The target is the bacterial large ribosomal subunit protein uL6.

Target sequence: MSRIGKKPIDIPKGVTVSLAGDTVTVKGPKGELTRNIVAGIRLETAGDQILVQCEKEGKQEGAYRGLVRALVANMVEGVTNGFERVLEINGVGYRAEVKGSALNLSLGYSHPIEYALPKGISAEVEKQTKIIVRGIDKELVGATAAKIRSFRKPEPYKGKGVKYAEERIVRKAGKAGKK

Starting binder sequence: GEEISDDELLEFFIRLLYAAVLFGDEEAYETVKYLIKHGPPEQKEMLLKFLKEFGGDEAFKDVVQKIMEELEQQ

Modelled complex:
Amino acid sequence: MSRIGKKPIDIPKGVTVSLAGDTVTVKGPKGELTRNIVAGIRLETAGDQILVQCEKEGKQEGAYRGLVRALVANMVEGVTNGFERVLEINGVGYRAEVKGSALNLSLGYSHPIEYALPKGISAEVEKQTKIIVRGIDKELVGATAAKIRSFRKPEPYKGKGVKYAEERIVRKAGKAGKK
Amino acid sequence: GEEISDDELLEFFIRLLYAAVLFGDEEAYETVKYLIKHGPPEQKEMLLKFLKEFGGDEAFKDVVQKIMEELEQQ
Repeated sequence: MSRIGKKPIDIPKGVTVSLAGDTVTVKGPKGELTRNIVAGIRLETAGDQILVQCEKEGKQEGAYRGLVRALVANMVEGVTNGFERVLEINGVGYRAEVKGSALNLSLGYSHPIEYALPKGISAEVEKQTKIIVRGIDKELVGATAAKIRSFRKPEPYKGKGVKYAEERIVRKAGKAGKK
Repeated sequence: GEEISDDELLEFFIRLLYAAVLFGDEEAYETVKYLIKHGPPEQKEMLLKFLKEFGGDEAFKDVVQKIMEELEQQ
């Protein structure tokens, strides 16, 4: 019997989780998230916890239970605390600024980039080079950070570009060798 | 129940991958491995192909390589 996805989800005060058909809704202090999930999954309330249950037993059903449990747990944390990712810009003259609901980037191209942030995502820029991406949808925050980095990934010689704050840049020495 | 479509499964898989690699989400990490190992067999090749492409990014290469190695040990 698989143990994947059997860990209960602790539900903080002020947070509600409901399933109607295949649509889960999580409401909390920072907002509300709604997501369609795979069929064959039930949510069972047990006090301050929710258990994700399969209608049928099996390894594939356990994988789906794990999938739903992980997504719902992240929704609960998101509407409670929110999430953030930090990006850093390296390079002389490279910079970012927030203009309304868009992020404007000067990354050495002939024209600046204007990137409209997804709904539910905000950004803050410190000292024109530190970008903080925030939202209640963990996976959307992650995807948005990845998109921003993709505008100019760090190049291997001087490390110029947009990187995750914790990212280590592997730099090539002059004439690149493949080893 | 009905089988999940390839598109739906890939969407959820991508979401878990970002959680695992960018947030250190251990539950997402274990679920990704379990889904490849025990999910629909005909979809396994698609998920592995996507995982390898995802690991082409230097930022994700080490985590993806670790996932691949752990899947081979089972």

Every structure and every effect on binding described here comes from computation, not from experiment.

The first step pairs Y18T, in the binder's first helix, with P40K, in a loop. Relative to the starting design, they weaken the predicted association. Y18 lies against target A143 and A146, whereas the shorter threonine reaches only G142. K40 scarcely meets target Q60, which the proline rests on. Either loss could be responsible.

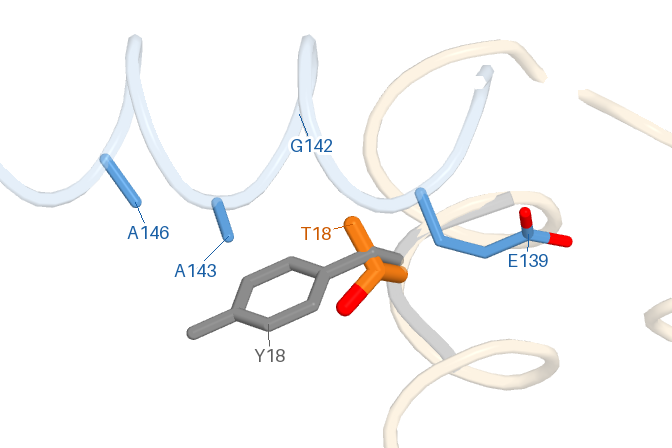
Y18T beside target E139, G142, A143 and A146, with the old side chain in gray, the new one in orange and target residues in blue. Dashes in these pictures mark polar contacts in a single prediction; the text follows the consensus of the predictions, so the two can differ.

In the L35M variant, changed in the second helix, predicted recognition of the target is far poorer than in the best design so far, still the starting one. L35 sits against target A63 and Y64, while methionine only grazes A63. Both are hydrophobic, so leucine's branched shape probably matters here.

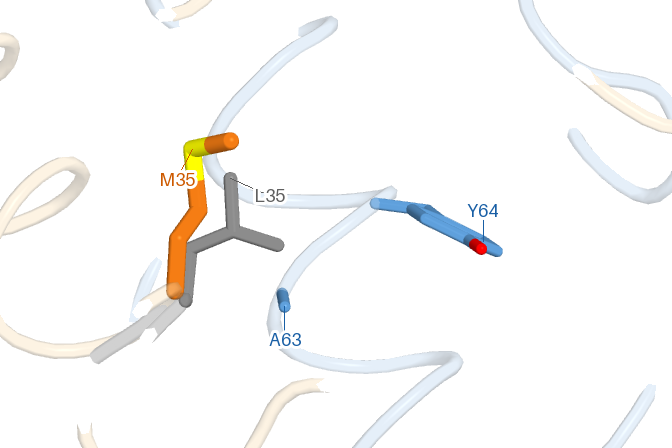
L35M with target A63 and Y64.

Next is D57P in a binder loop: likely a much poorer binder than the best design so far. D57 forms salt bridges with target R149 and K153, and the variant has no reliable modelled placement. Proline removes the negative charge and constrains the backbone, and either could disrupt this contact.

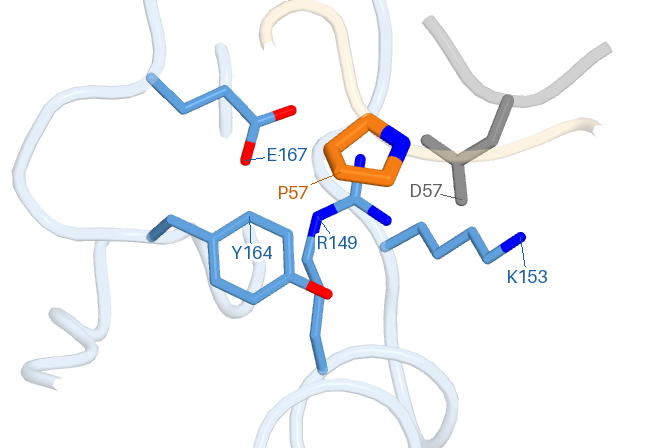
D57P laid onto the earlier design's pose, near target R149, K153, Y164 and E167.

Combining L35M with P40R weakens the predicted association relative to the best design so far. Methionine again gives up target Y64 and only brushes A63, and R40 makes little contact with target Q60. The drop is smaller than with L35M alone, for reasons the contacts leave unclear.

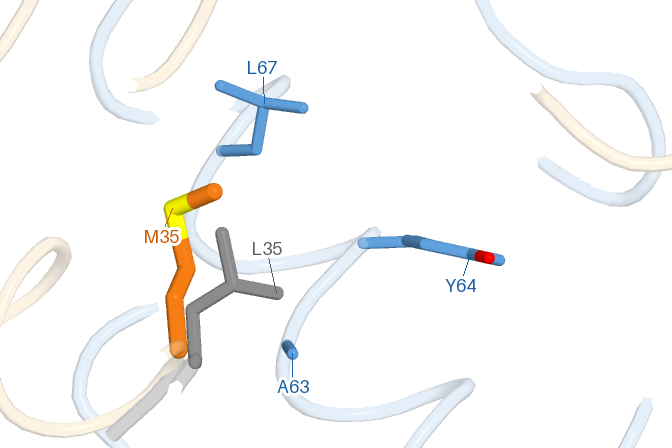
L35M with target A63, Y64 and L67.

With the loop mutation A59E, modelled recognition is poorer than in the best design so far. A59 nestles against target Y164 and E167. Glutamate adds a salt bridge to target R149 and a hydrogen bond to Y164, but loses the E167 contact, and binder F60 comes off Y164. The new polar bonds apparently do not repay the lost packing.

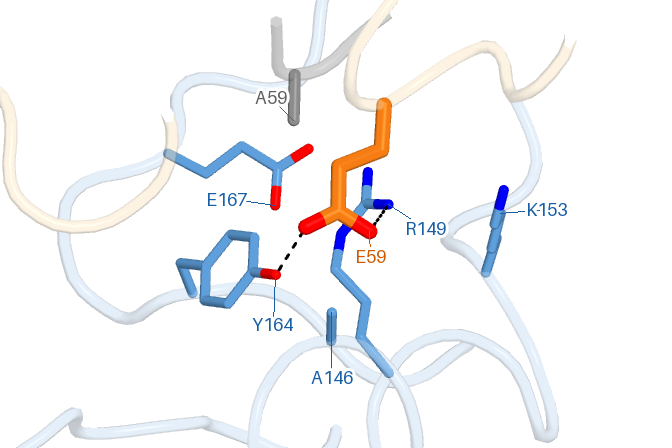
A59E among target A146, R149, K153, Y164 and E167.

F12Y in the first helix: likely a better binder than the best design so far. The ring stays on target L67 and L71 but leaves V38. Elsewhere, binder A19 meets target K138, and binder E27 meets target R69 and A70. Tyrosine preserves the aromatic packing, and the gain may come from a subtle reseating of the binder. F12Y is carried forward.

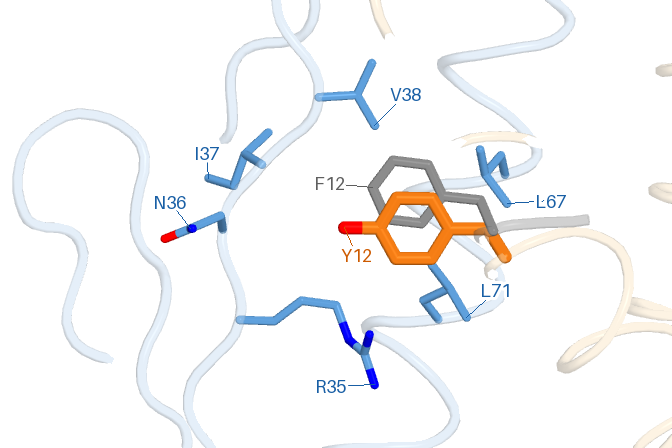
F12Y with target R35, N36, I37, V38, L67 and L71.

Relative to the best design so far, now the F12Y variant, F23L in the first helix greatly weakens the predicted association. F23 fits among target F83, R85, K138 and V141, and with leucine the binder cannot be placed with confidence. This pocket seems to need the size and flat face of an aromatic ring.

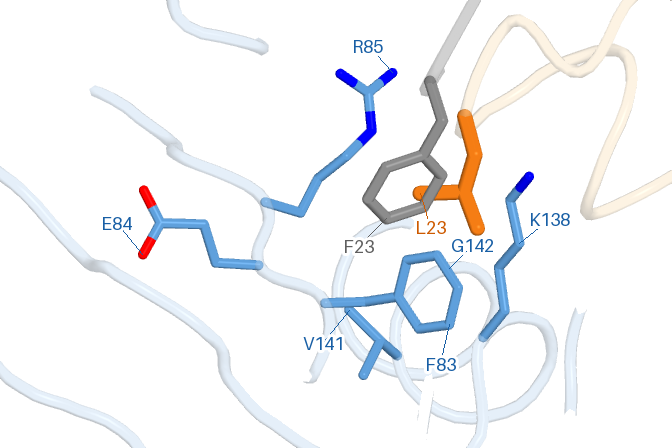
F23L with target F83, E84, R85, K138, V141 and G142.

In the variant with the loop mutation F60Y, predicted recognition is about equal to that of the best design so far. Tyrosine keeps the packing on target Y164 and adds a hydrogen bond to it, and binder Y12 bonds to the backbone of target N36. Binder A19 and E27, however, lose target K138 and A70, respectively. The changes may cancel, and F60 stays.

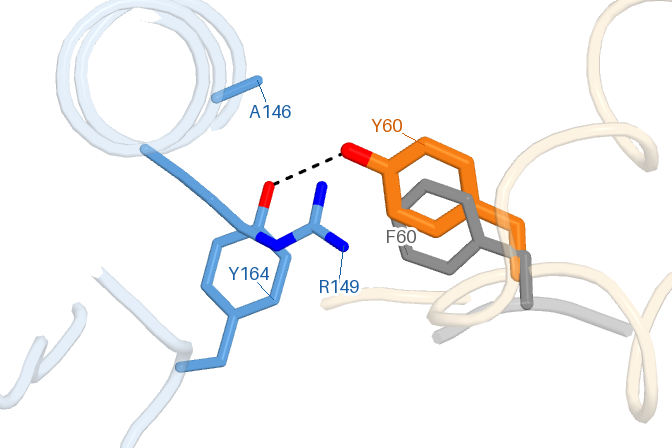
F60Y near target A146, R149 and Y164.

Y18T together with F60Y: likely a poorer binder than the best design so far. Y60 again bonds to target Y164, while position 18 goes from covering target G142, A143 and A146 to touching G142 only. Since F60Y alone is neutral, Y18T is the probable cause. Small target residues leave a shallow surface that a broad ring can cover and threonine cannot.

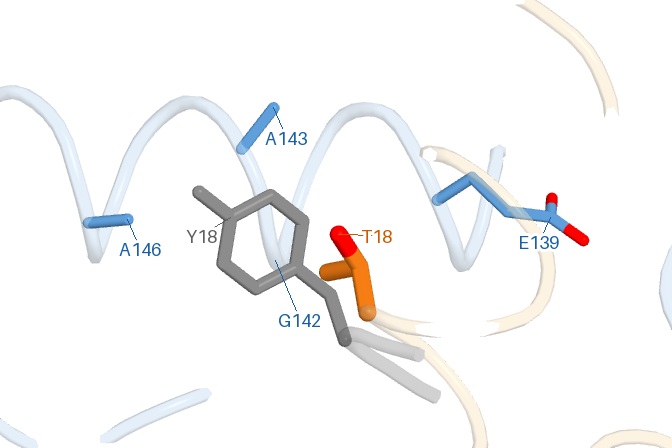
Y18T beside target E139, G142, A143 and A146.

Relative to the best design so far, Y34A and H38F in the second helix strengthen the predicted association. Y34 touches target M1, S2, G62 and A63, and alanine keeps only A63. F38 rests on target K59, as histidine does, while binder P40 leaves target Q60. Removing bulk may let the helix settle, or phenylalanine may better suit the lysine's hydrocarbon stem, but the two effects are not separated. Both mutations are carried forward with F12Y.

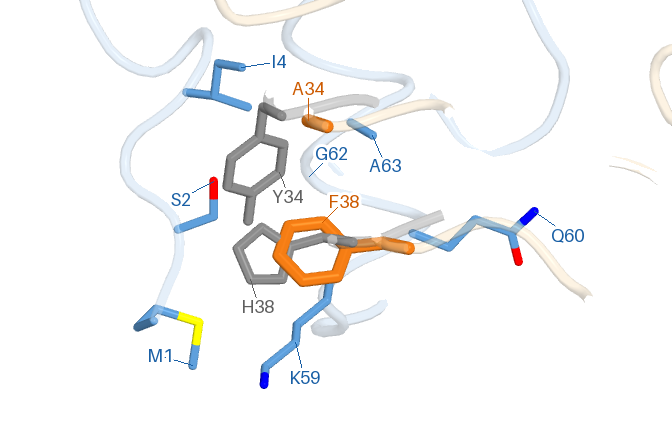
Y34A and H38F with target M1, S2, I4, K59, Q60, G62 and A63.

In the variant with R15E in the first helix and Y29F in the second, computed recognition is far poorer than in the best design so far. R15 forms a salt bridge with target D137 and lies on E139, despite the positive target R35 nearby. Glutamate reverses this, pairing with R35 but sitting near the like charge of D137. It also bonds to target N74, which binder D25 lets go. Neither residue at position 29 contacts the target consistently, so suspicion falls on R15E.

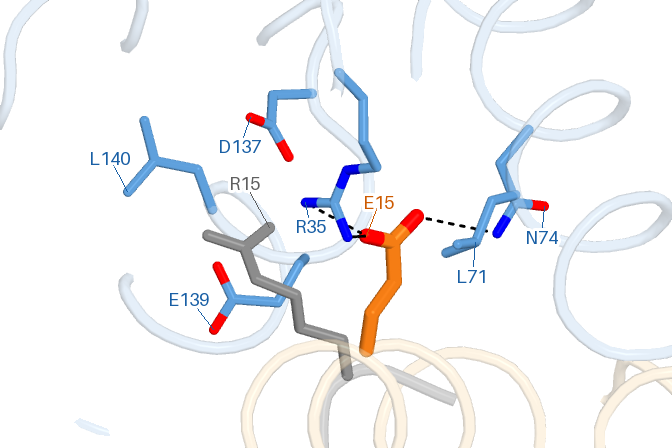
R15E among target R35, L71, N74, D137, E139 and L140.

The loop mutations I4L and A59D: likely a much poorer binder than the best design so far. Leucine at binder position 4 keeps target V38 but loses Y64. D59 leaves target Y164 and E167 for salt bridges with R149 and K153, while binder D57 loses its bridge to R149 and F60 loses Y164. The added aspartate seems to compete with the existing one, though I4L may also contribute.

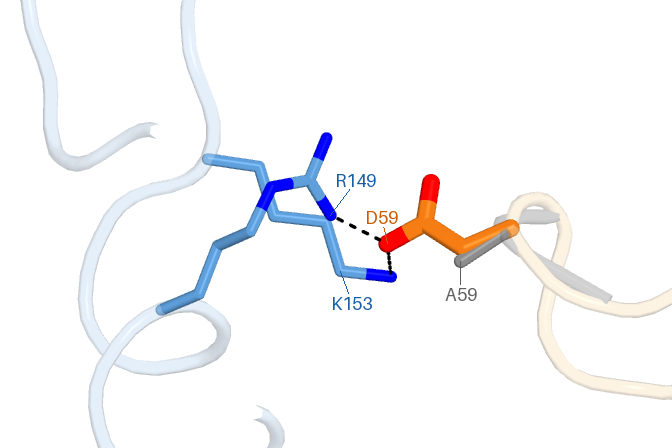
A59D with target R149 and K153, the old binder laid onto the new pose.

Pairing A19I, in the first helix, with A59D greatly weakens the predicted association relative to the best design so far. Isoleucine adds target E139 to alanine's contact with K138, and binder D25 loses its hydrogen bond to target N74. D59 again takes up target R149 and K153, with the same losses at D57 and F60. A19I is not tested alone, but all three variants with an acid at position 59 pull F60 off target Y164 and fare worse.

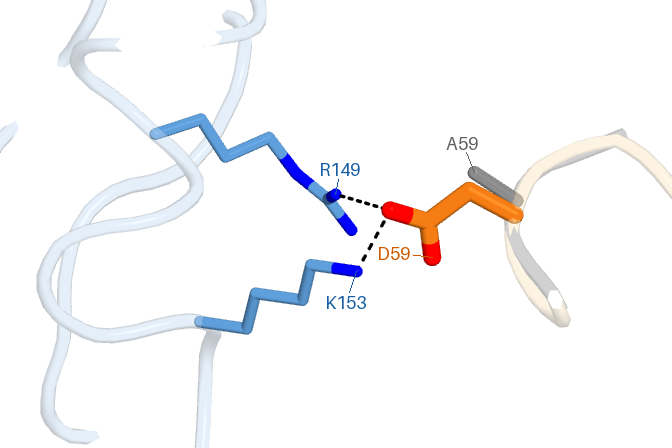
A59D near target R149 and K153, with the old binder laid onto the new pose.

With R15M and D57N, predicted recognition is far poorer than in the best design so far. The variant has no dependable pose. Both mutations remove a charge, one paired with target D137 and the other with target R149 and K153. Losing these salt bridges is a plausible cause, although the share of each mutation is unknown.

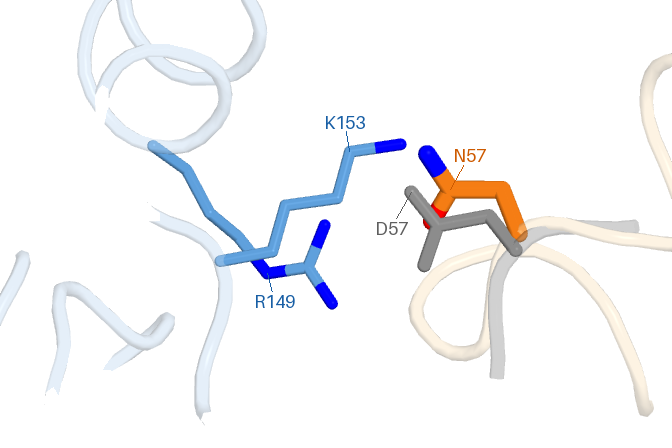
D57N laid onto the earlier design's pose, beside target R149 and K153.

G39Q in a loop and Q43N in the third helix: likely a poorer binder than the best design so far. G39 only skims target Q60, and Q43 hydrogen-bonds to target Y64. In the variant, Q39 takes over the bond to Y64 and the shorter N43 makes no lasting contact. The replacement bond may be less favorable, or the loop may need glycine's flexibility.

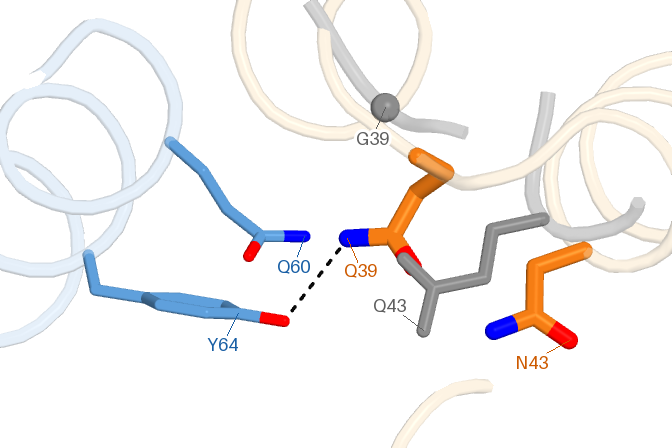
G39Q and Q43N with target Q60 and Y64.

Relative to the best design so far, R15E on its own greatly weakens the predicted association. No trustworthy pose emerges, so the charge reversal is damaging even without Y29F. Complementing the acidic target residues D137 and E139 appears to matter more than avoiding R35.

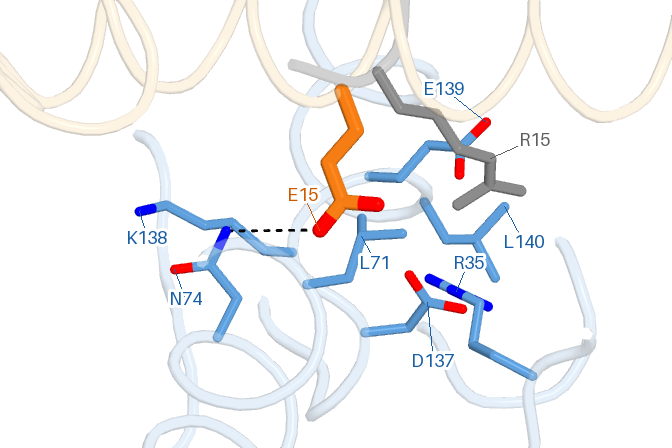
R15E with target R35, L71, N74, D137, K138, E139 and L140.

In the variant carrying Y18L and F60E, modelled recognition is far poorer than in the best design so far. The binder's position becomes uncertain. Two aromatic rings are lost at once, one covering target G142, A143 and A146 and the other lying on target Y164. Leucine offers less surface and glutamate puts a charge at a packing site, so either may be to blame.

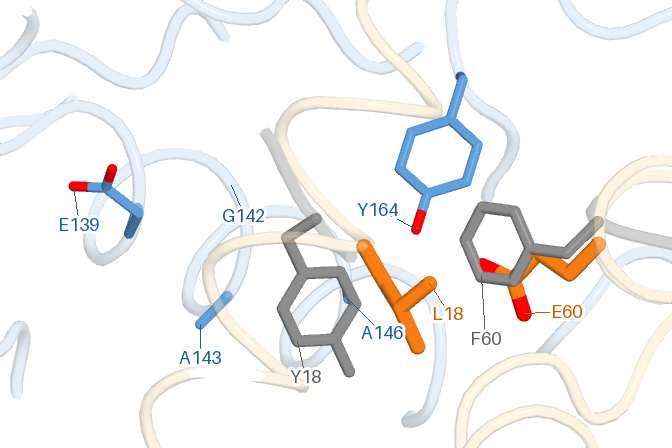
Y18L and F60E laid onto the earlier design's pose, near target E139, G142, A143, A146 and Y164.

A34M in the second helix: likely a much poorer binder than the best design so far. Like alanine, methionine touches only target A63. Binder D25 and P40 gain packing on target K138 and Q60, respectively, so the contacts do not explain the drop. A long side chain may keep this helix from settling, which would also fit the earlier gain when Y34A and H38F are made together.

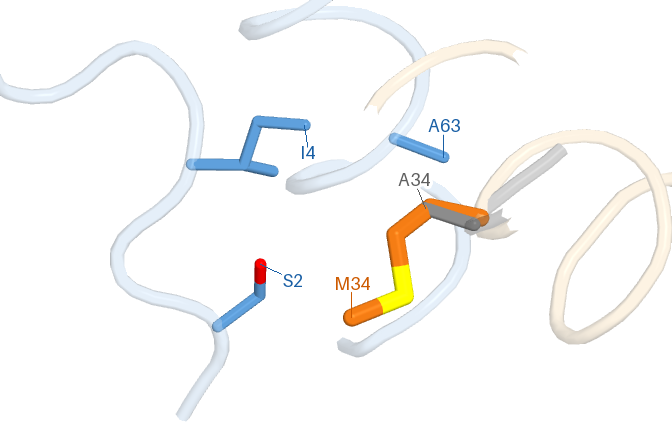
A34M with target S2, I4 and A63.

The best design overall carries F12Y, Y34A and H38F. It is predicted to bind far better than the starting design, and its interface is modelled with confidence.

Final binder sequence: GEEISDDELLEYFIRLLYAAVLFGDEEAYETVKALIKFGPPEQKEMLLKFLKEFGGDEAFKDVVQKIMEELEQQ

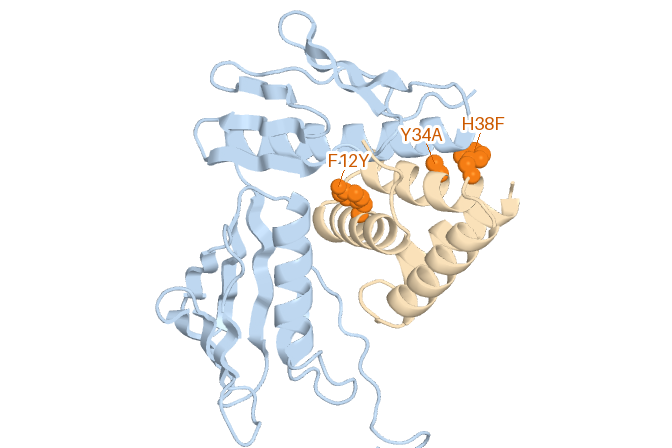
The final complex, with the target in pale blue, the binder in pale orange and the side chains that differ from the start as orange spheres.

For this target, the predictions favor aromatic side chains along the binder's first helix. Y12 covers target L67 and L71 and, in the final model, hydrogen-bonds to the backbone of N36. Y18 spreads over target G142, A143 and A146, and F23 fills the pocket of target F83, R85, K138 and V141. On the second helix, they favor a small residue at 34 and leucine at 35, both against target A63, with phenylalanine at 38 on target K59, although F38 is never tested alone.

They also favor a positive charge at binder position 15, facing target D137, and a negative one at 57, facing target R149 and K153. Beside target Y164, the preferred arrangement is alanine at 59 followed by phenylalanine or tyrosine at 60. The computed results argue against smaller, nonaromatic residues at 18 or 23, methionine at 34 or 35, glutamate at 15, proline at 57 and an acid at 59, where new salt bridges come at the expense of existing packing.